# Designing a minibinder against an archaeal histidine kinase protein

The target is a signal transduction histidine kinase dimerisation/phosphoacceptor domain-containing protein from a Thermoplasmata archaeon. The site combines a largely hydrophobic sheet face with neighbouring helices.

Target sequence: MRKVIAFEELSLMKQNLSSVENGEGIFILDSSGNIIFTNKKAQEMYSYFWKEEIKRRLGKKKVVINKGKKKITIYPILEGNEIKLFFGLVRDEEEIKKMENKIKNLHKRFEIFRENMSHYFFNPLVIAKGYLDLLMEGELDEKEKENVEKVKEAIGRIEKVVKNIVLEGKIKE

Starting binder, 79 residues: MKFSEEEKKKALEIGRILAGSVKNPEIREEYAEVFKELAEIGDPDLFAQISALQVMAESEEELRLALELARELIREYRQ

Here is the predicted structure of the unmutated complex.
């Protein structure tokens, strides 16, 4: 259970962080508001986001500026109560929203799969066990009885794998 | 493009400041190690990505998850 939860959380973090890789600008300011680092994407957006307005807002609280489809978030980085630098992110809200919707849709599909497991796997297995029970009610020789028990064992192995997928997110017996 | 020697020095100082912002001493030390490794790797995109992970974290639990992901990203980078 814990391993399945951690996997889903890590997968979601990876998806959220791919937006940094795919299109977010990063800039770092010293405590006076001077740029000391930018990545290429931030340099491309530099003239769009400056100057005096951002500097006037710098302080000990996070600053959020929405301009067009861009969201600028500036995090003060504190050591104790002293501001050491500001870390700025420029995010494309439309791309972030698209990614969030994609993750939501994947979660919905997975939950539908879990809800349908009995219809997709357990119902056919119940039917198969039912016919095996009917065979056992008839006159079977010892070899036929042995074969029926082997099929029941195989069905039991499949049911265990399916339960492990539903409960733990793992393909195992 | 990897960091020049001047950029590496700047990355080390930035990393020290970012790690120093973490209140929990155990987590702070782990981030300090990660940022030192990132400065040695010298990839500005990886440095930026992992820095953003830490900065966006809003709780100690998120800092621990971000640290775990950062280490996974470094391992994947080296392969």
């Amino acid at each position: 259970m814990r391993k399945v939860i951690a996997f889903e959380e890590l997968s979601l973090m990876k998806q959220n962080l791919s937006s940094v890789e795919n299109g977010e600008g990063i800039f770092i300011l010293d405590s006076s508001g001077n740029i000391i680092f930018t990545n290429k994407k931030a340099q491309e957006m530099y003239s769009y986001f400056w100057k005096e307005e951002i500097k006037r807002r710098l302080g000990k609280k996070k600053v959020v500026i929405n301009k067009g489809k861009k969201k600028i978030t500036i995090y003060p980085i504190l050591e104790g109560n002293e501001i050491k630098l500001f870390f700025g992110l420029v995010r494309d809200e439309e791309e972030i929203k698209k990614m969030e919707n994609k993750i939501k849709n994947l979660h919905k599909r997975f939950e539908i799969f879990r809800e349908n497991m009995s219809h997709y796997f357990f119902n056919p297995l119940v039917i198969a066990k039912g016919y095996l029970d009917l065979l056992m009610e008839g006159e079977l020789d010892e070899k036929e009885k042995e074969n029926v028990e082997k099929v029941k064992e195989a069905i039991g192995r499949i049911e265990k794998v399916v339960k492990n997928i539903v409960l733990e997110g793992k393909i195992k017996e | 493009m990897k960091f020049s020697e001047e950029e590496k020095k700047k990355a080390l100082e930035i990393g020290r400041i970012l790690a120093g912002s973490v209140k929990n001493p155990e987590i702070r030390e782990e981030y300090a190690e990660v940022f030192k490794e990132l400065a040695e790797i010298g990839d500005p995109d990886l440095f930026a990505q992992i820095s953003a992970l830490q900065v966006m974290a809003e709780s100690e639990e998120e800092l621990r998850l971000a640290l775990e992901l950062a280490r996974e990203l470094i391992r994947e980078y080296r392969q």

All structures and binding effects here, however plausible, are computed rather than measured. Every mutation is in the binder, and each design is built on and compared with the best design so far, initially the starting sequence.

## The sheet face and its flanking helix

Design 1 combines p.Ile17Gln, p.Ala48Asp, p.Val55Ile and p.Ala66Ser. Ile17 contacts target Lys84 and Leu85, Ala48 target Ile26, and Val55 target Tyr75, Ile77 and Phe87; Ala66 has no steady partner. The design greatly underperforms in silico. No reliable complex emerges, perhaps because polar groups now face hydrophobic surface.

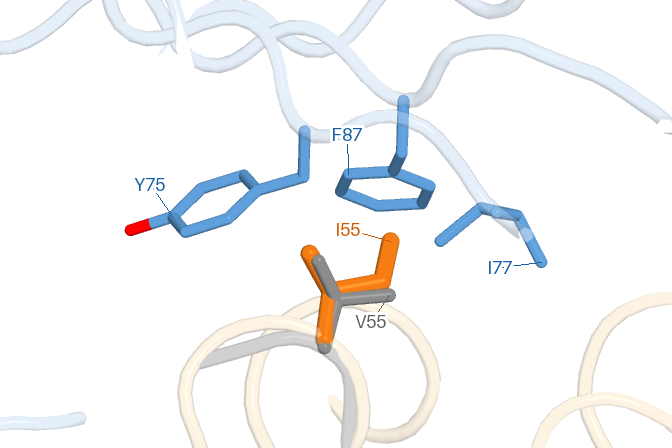
p.Val55Ile overlaid on the earlier pose near target Tyr75, Ile77 and Phe87, with the old side chain gray, the new orange and target residues blue. The close-ups each come from a single predicted structure, whose polar contacts are dashed; some don't hold up in repeat predictions, and the text doesn't count them.

Design 2 carries p.Leu18Thr, p.Ser51Ala, p.Glu58Leu and p.Glu72His. Leu18, Ser51 and Glu58 meet target Ile77, Phe87 and, faintly, Lys62, respectively, while Glu72 forms a salt bridge with target Lys14. The set is predicted to be severely damaging. Docking becomes uncertain, possibly through lost packing and charge pairing.

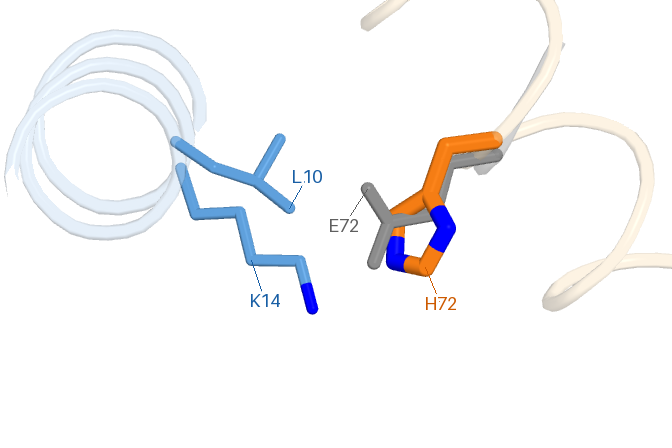
p.Glu72His beside target Leu10 and Lys14.

Design 3 makes p.Leu18Tyr, p.Ser21Ile, p.Ala48Met and p.Ala52His. Leu18 and, lightly, Ser21 touch target Ile77; Ala48 and Ala52 rest on target Ile26 and Phe87. The modelled interaction gets weaker. Met48 spreads toward target Phe37 and His52 hydrogen-bonds to target Glu24, but Leu69 leaves target Leu17. The added bulk may shift the binder.

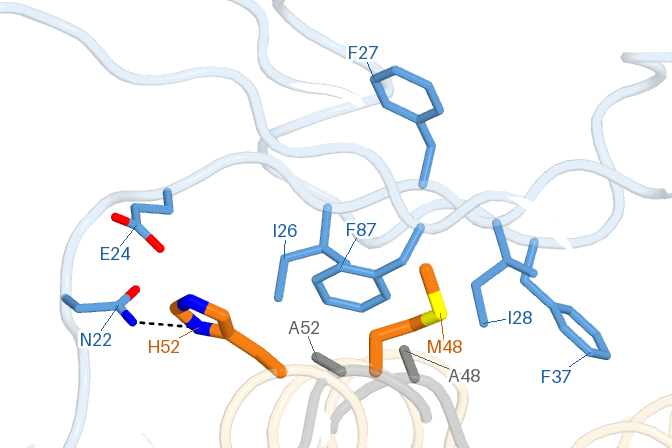
p.Ala48Met and p.Ala52His near target Glu24, Ile26, Phe37 and Phe87.

Design 4 introduces p.Lys10Tyr, p.Val55Lys, p.Leu69Phe and p.Glu72Arg. Lys10 grazes target Ile36, Val55 sits on the sheet, Leu69 lies along target Leu10, Met13, Lys14 and Leu17, and Glu72 pairs with that lysine. These mutations are expected to hurt badly. No dependable pose results; burying Lys55 and placing arginine beside a lysine are plausible costs.

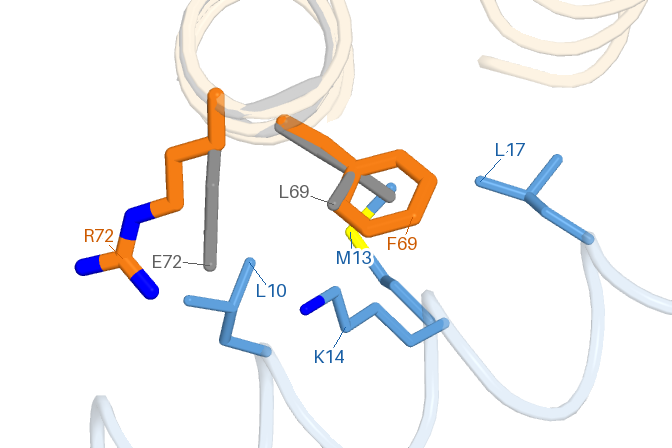
p.Leu69Phe and p.Glu72Arg overlaid on the earlier pose near target Leu10, Met13, Lys14 and Leu17.

Design 5 tests p.Leu18Arg, p.Leu53Met, p.Leu65Ala and p.Ala66Ile. The three leucines contact target Ile77, Leu17 and Met13, respectively, while Ala66 makes no lasting contact. In silico, it underperforms by a wide margin. Its placement is unresolved, and arginine against hydrophobic target Ile77 is one suspect.

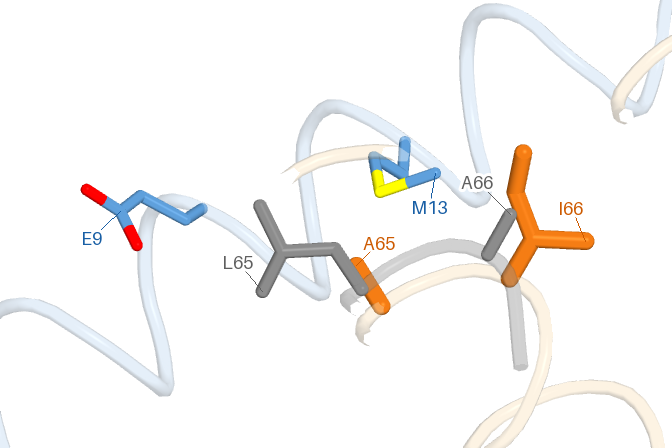
p.Leu65Ala and p.Ala66Ile overlaid on the earlier pose near target Glu9 and Met13.

## The sheet around target Phe87 and Leu89

Design 6 brings p.Ser21Thr, p.Ala52Phe, p.Met56Val and p.Leu65Trp. Ser21 brushes target Ile77 and Leu78; Ala52, Met56 and Leu65 meet target Phe87, Leu89 and Met13, respectively. The combination is predicted to be damaging. Phe52 reaches target Leu89, Val56 switches to target Tyr75, and Trp65 loses contact. These exchanges do not clearly explain the result.

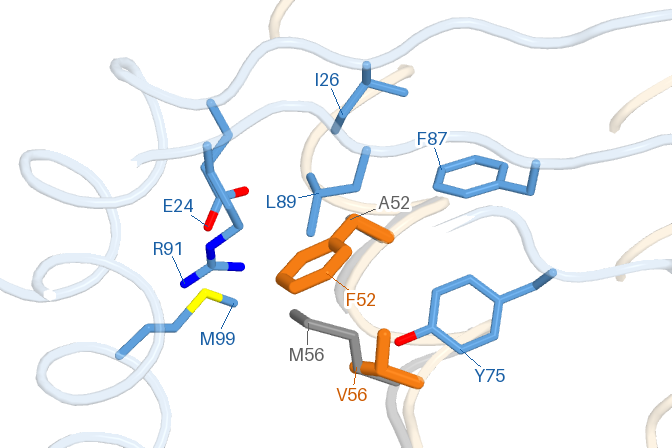
p.Ala52Phe and p.Met56Val near target Tyr75, Phe87 and Leu89, with the old binder overlaid on the new pose.

Design 7 pairs p.Ala52Lys with p.Leu53Phe, at residues touching target Phe87 and Leu17, respectively. It outperforms in silico and becomes the best design so far. Lys52 lies across target Phe87 and Leu89 and forms a salt bridge with target Glu24, despite nearby target Arg91. Phe53 keeps the leucine's contact. Lysine's carbon chain and charged tip seem suited to this boundary between hydrophobic and polar surface, although either mutation may contribute.

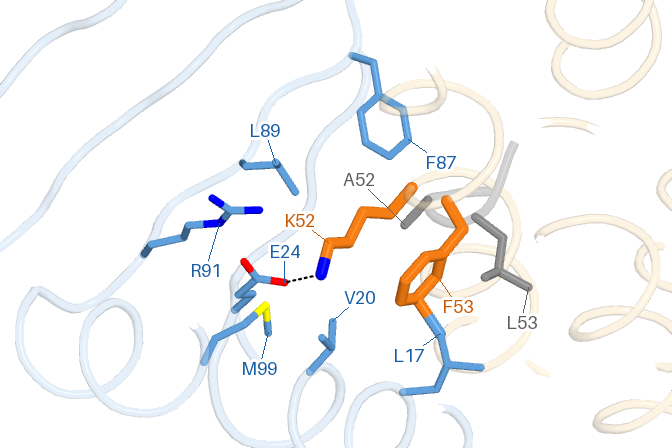
p.Ala52Lys and p.Leu53Phe near target Leu17, Glu24, Phe87, Leu89 and Arg91.

Design 8 adds p.Met56Leu and p.Glu62Gln. Met56 now rests on target Tyr75, and Glu62 has no regular partner. The modelled interaction gets stronger, so both are carried forward. Leu56 touches target Tyr75 and Leu89, whereas Gln62 stays clear. Branched leucine may fit better, though removing a charge could also matter.

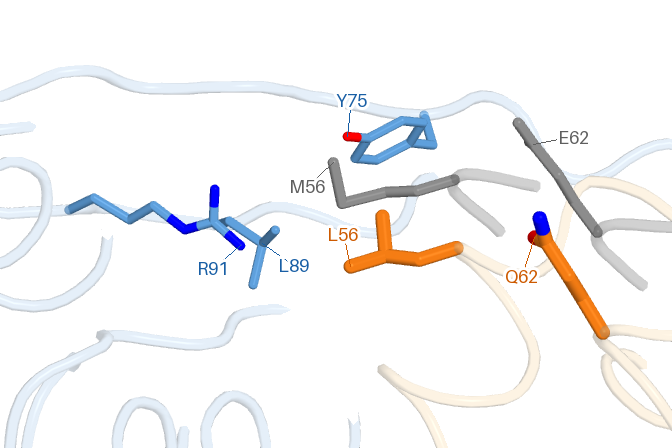
p.Met56Leu and p.Glu62Gln, with target Tyr75, Leu89 and Arg91.

Design 9 comprises p.Ala48Leu, p.Leu56Met, p.Leu65Gln and p.Ala66Met. Ala48 contacts target Ile26 and Phe37, Leu56 target Tyr75 and Leu89, and Leu65 target Ile5, Leu10 and Met13, which Ala66 skims. The set is predicted to be tolerated without gain and is not kept. Leu48 adds target Asn39, Gln65 hydrogen-bonds to target Glu9 and Met66 settles against target Met13, perhaps offsetting lost packing at 56 and 65.

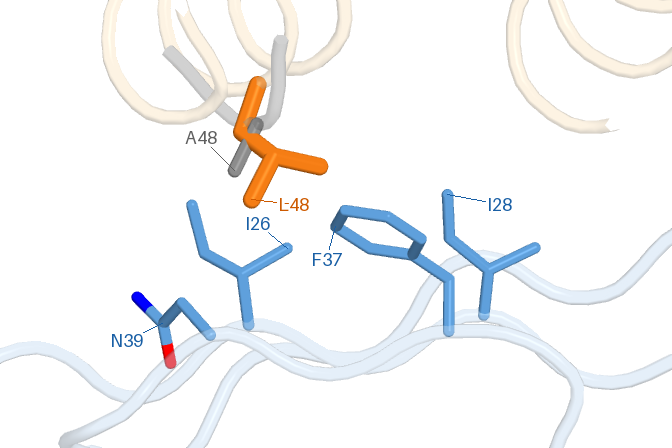
p.Ala48Leu near target Ile26, Ile28, Phe37 and Asn39.

Design 10 makes p.Lys52Tyr and p.Ala66Ser, replacing the partner of target Glu24 and a marginal contact with target Met13. The pair is expected to hurt. Tyr52 hydrogen-bonds to target Glu24 and Arg91 but gives up the salt bridge and target Phe87, while Ser66 loses touch. Neutral hydrogen bonds may not replace what lysine offers.

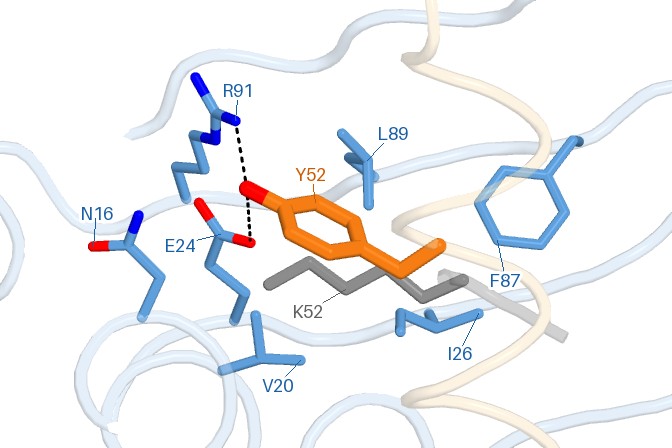
p.Lys52Tyr near target Glu24, Ile26, Phe87, Leu89 and Arg91.

## The margins of the site

Design 11 tries p.Ser21Trp and p.Arg64Val. Ser21 just reaches target Ile77 and Leu78, and Arg64 has no steady partner. It underperforms in silico. Trp21 lies against target Ile77 and hydrogen-bonds to the backbone of target Leu78, but Leu56 loses target Leu89. The large ring may nudge the binder aside.

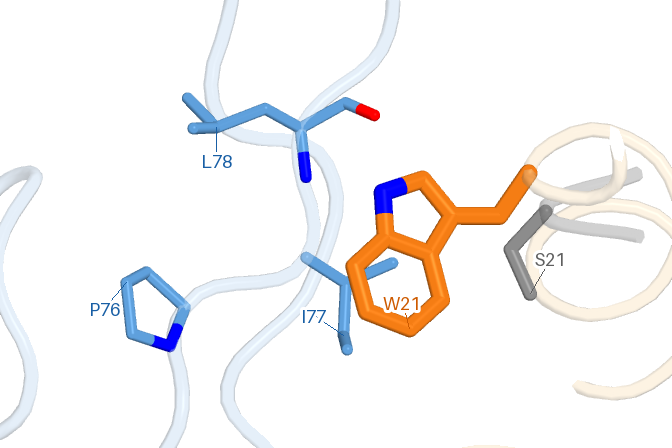
p.Ser21Trp near target Pro76, Ile77 and Leu78.

Design 12 joins p.Val55Met, at the contact with target Tyr75, Ile77 and Phe87, to p.Leu69Tyr, against target Met13, Lys14 and Leu17. The modelled interaction weakens. Both positions keep their partners and Tyr69 adds target Leu10, yet Lys52 and Leu56 leave target Leu89. Larger side chains may prop the surfaces apart.

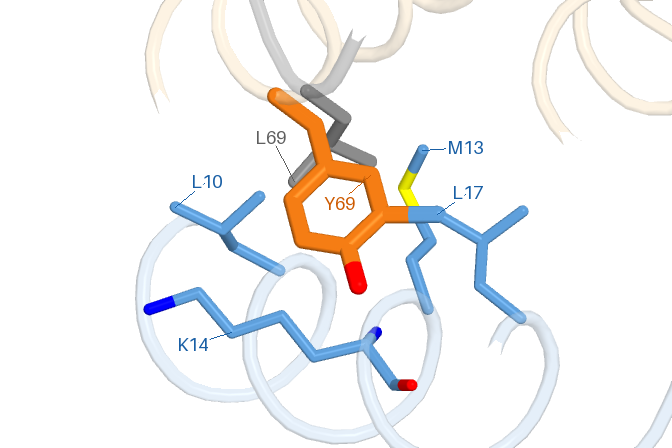
p.Leu69Tyr beside target Leu10, Met13, Lys14 and Leu17.

Design 13 contains p.Lys2Leu, p.Asp45Glu, p.Ser51Ala and p.Leu65Tyr. Lys2 makes no lasting contact, Asp45 grazes target Asn39 and Lys40, Ser51 meets target Phe87, and Leu65 covers target Ile5, Leu10 and Met13. The set is predicted to be advantageous, and all four are carried forward. Glu45 hydrogen-bonds to target Asn39 and the backbone of target Lys40, Ala51 retains target Phe87, and neither Leu2 nor Tyr65 engages. Glutamate's longer reach and alanine's nonpolar, helix-favoring character are possible reasons. Since Ala51 also appears in design 2, a group's outcome cannot judge each member.

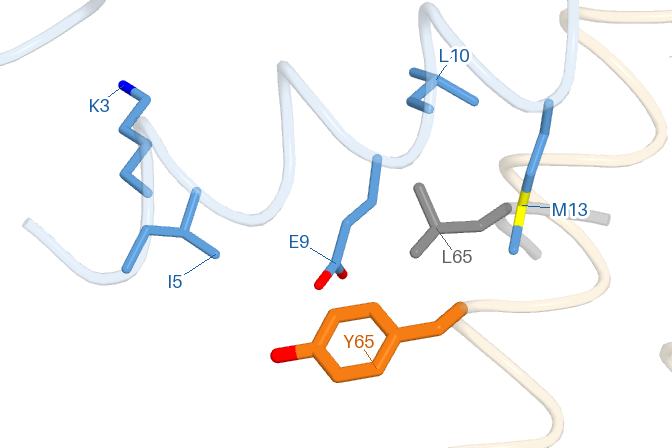
p.Leu65Tyr with target Ile5, Glu9, Leu10 and Met13.

## The helix around target Lys14

Design 14 applies p.Glu72Leu and p.Glu76Gln to the glutamates that form salt bridges with target Lys14. The modelled interaction gets much weaker. Leu72 turns to target Leu10 and Gln76 scarcely reaches the lysine, so the loss of charge pairing is the likely cause.

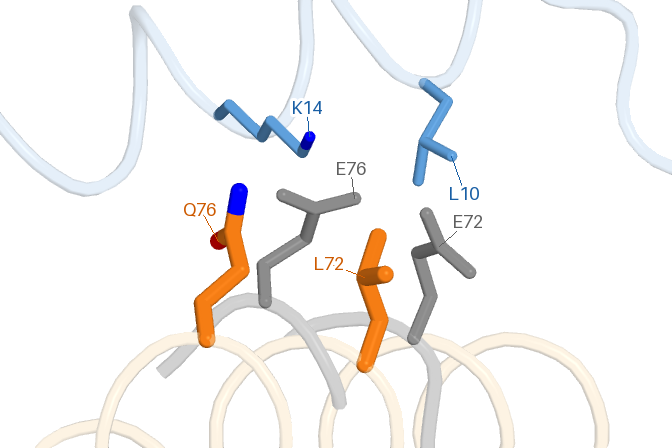
p.Glu72Leu and p.Glu76Gln beside target Leu10 and Lys14.

Design 15 uses p.Leu73Asn and p.Glu76Trp, whose old residues contact target Leu17 and Lys14, respectively. It performs about equally in silico and is not kept. Asn73 makes only faint contact and Trp76 none that lasts. The remaining Glu72 may be enough for target Lys14.

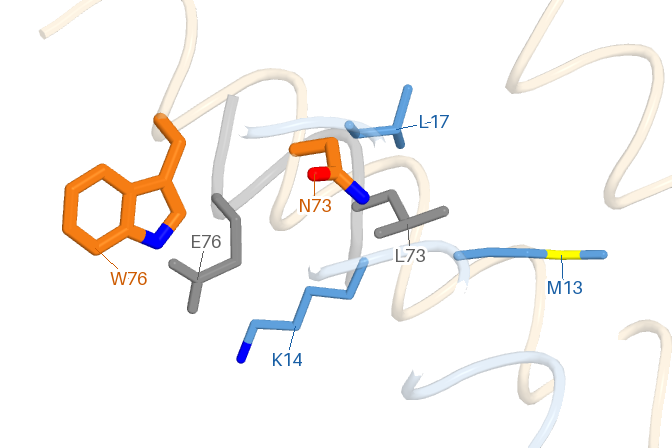
p.Leu73Asn and p.Glu76Trp near target Met13, Lys14 and Leu17.

Design 16 groups p.Ser21Ala, p.Leu46Ile, p.Glu72Gln and p.Leu73Ala. Ser21 skims target Ile77 and Leu78, both leucines touch target Leu17, and Glu72 pairs with target Lys14. The mutations are predicted to be tolerated, leaving the best design so far unchanged. Ile46 and Ala73 disengage and the Glu72 salt bridge goes, while Gln49, Tyr65 and Leu69 gain contacts along the target helix. Glu76 remains, suggesting that either glutamate can suffice.

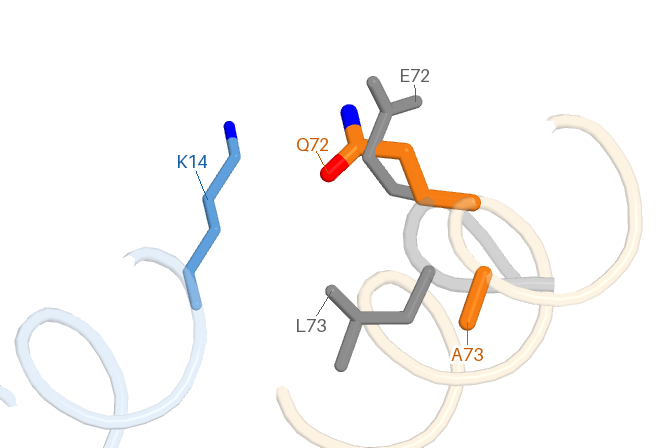
p.Leu73Ala and p.Glu72Gln near target Lys14, with the old binder overlaid on the new pose.

## The binder's third helix

Design 17 couples p.Gln49Met, at a contact with target Leu17, with p.Val55Leu, over target Tyr75, Ile77 and Phe87. The pair is expected to hurt greatly. No convincing complex forms. Every replacement of Val55 tested is larger and accompanies a setback, suggesting limited room, although none is tested alone.

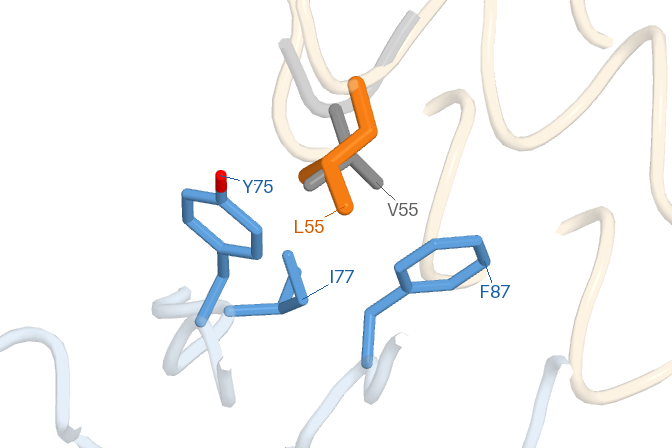
p.Val55Leu near target Tyr75, Ile77 and Phe87.

Design 18 makes p.Phe3Leu, p.Pro44Leu, p.Leu56Phe and p.Leu73Phe. Phe3 and Pro44 contact target Phe37, Leu56 target Tyr75, and Leu73 target Leu17. It underperforms heavily in silico. Leu44 keeps its partner, but Leu3 and Phe47 lose target Phe37, and Glu45 loses its backbone hydrogen bond. Phe56 moves to target Phe87 and Leu89, and Phe73 to target Lys14. Loosening around target Phe37 may contribute.

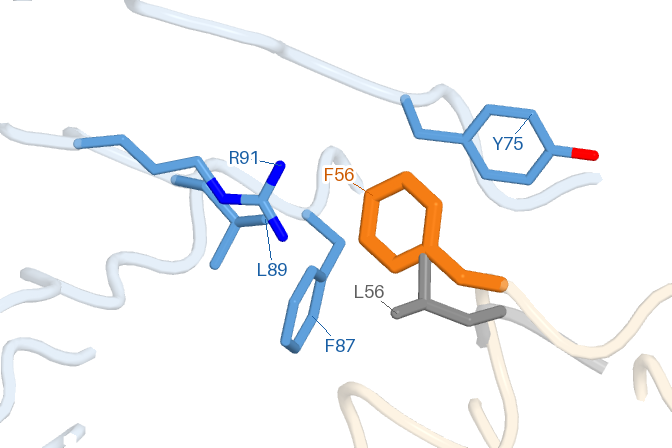
p.Leu56Phe near target Tyr75, Phe87, Leu89 and Arg91.

## The whole interface

Design 13 is the overall best, combining its mutations with those of designs 7 and 8. It far outperforms the start in silico, and its interface is confidently predicted.

Final binder: MLFSEEEKKKALEIGRILAGSVKNPEIREEYAEVFKELAEIGDPELFAQIAKFQVLAESEEQLRYALELARELIREYRQ

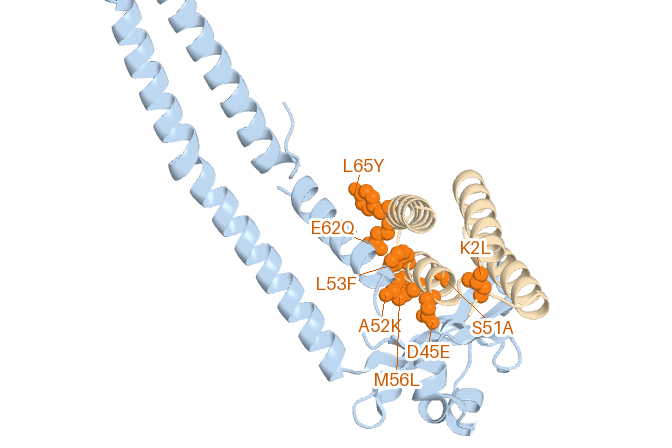
The final complex, with the target pale blue, the binder pale orange and side chains that differ from the start as orange spheres.

The predictions favor compact nonpolar binder residues on the sheet: Ala51 against target Phe87, Val55 over target Tyr75, Ile77 and Phe87, and Leu56 beside target Tyr75. Hydrophobic Ile14, Ile17 and Leu18 cover target Ile28, Ile36, Ile77 and Leu85, while Phe3, Pro44, Phe47 and Ala48 surround target Phe37. Phe53 and Leu69 lie against the target helix.

At the margins, the models favor long polar side chains: Lys52 for target Glu24, Glu45 for target Asn39 and Lys40, and at least one glutamate at 72 or 76 for target Lys14. With the caveat that these mutations come in groups, the predictions argue against enlarging Val55, putting rings at 52, placing charges on the hydrophobic sheet or removing both partners of target Lys14.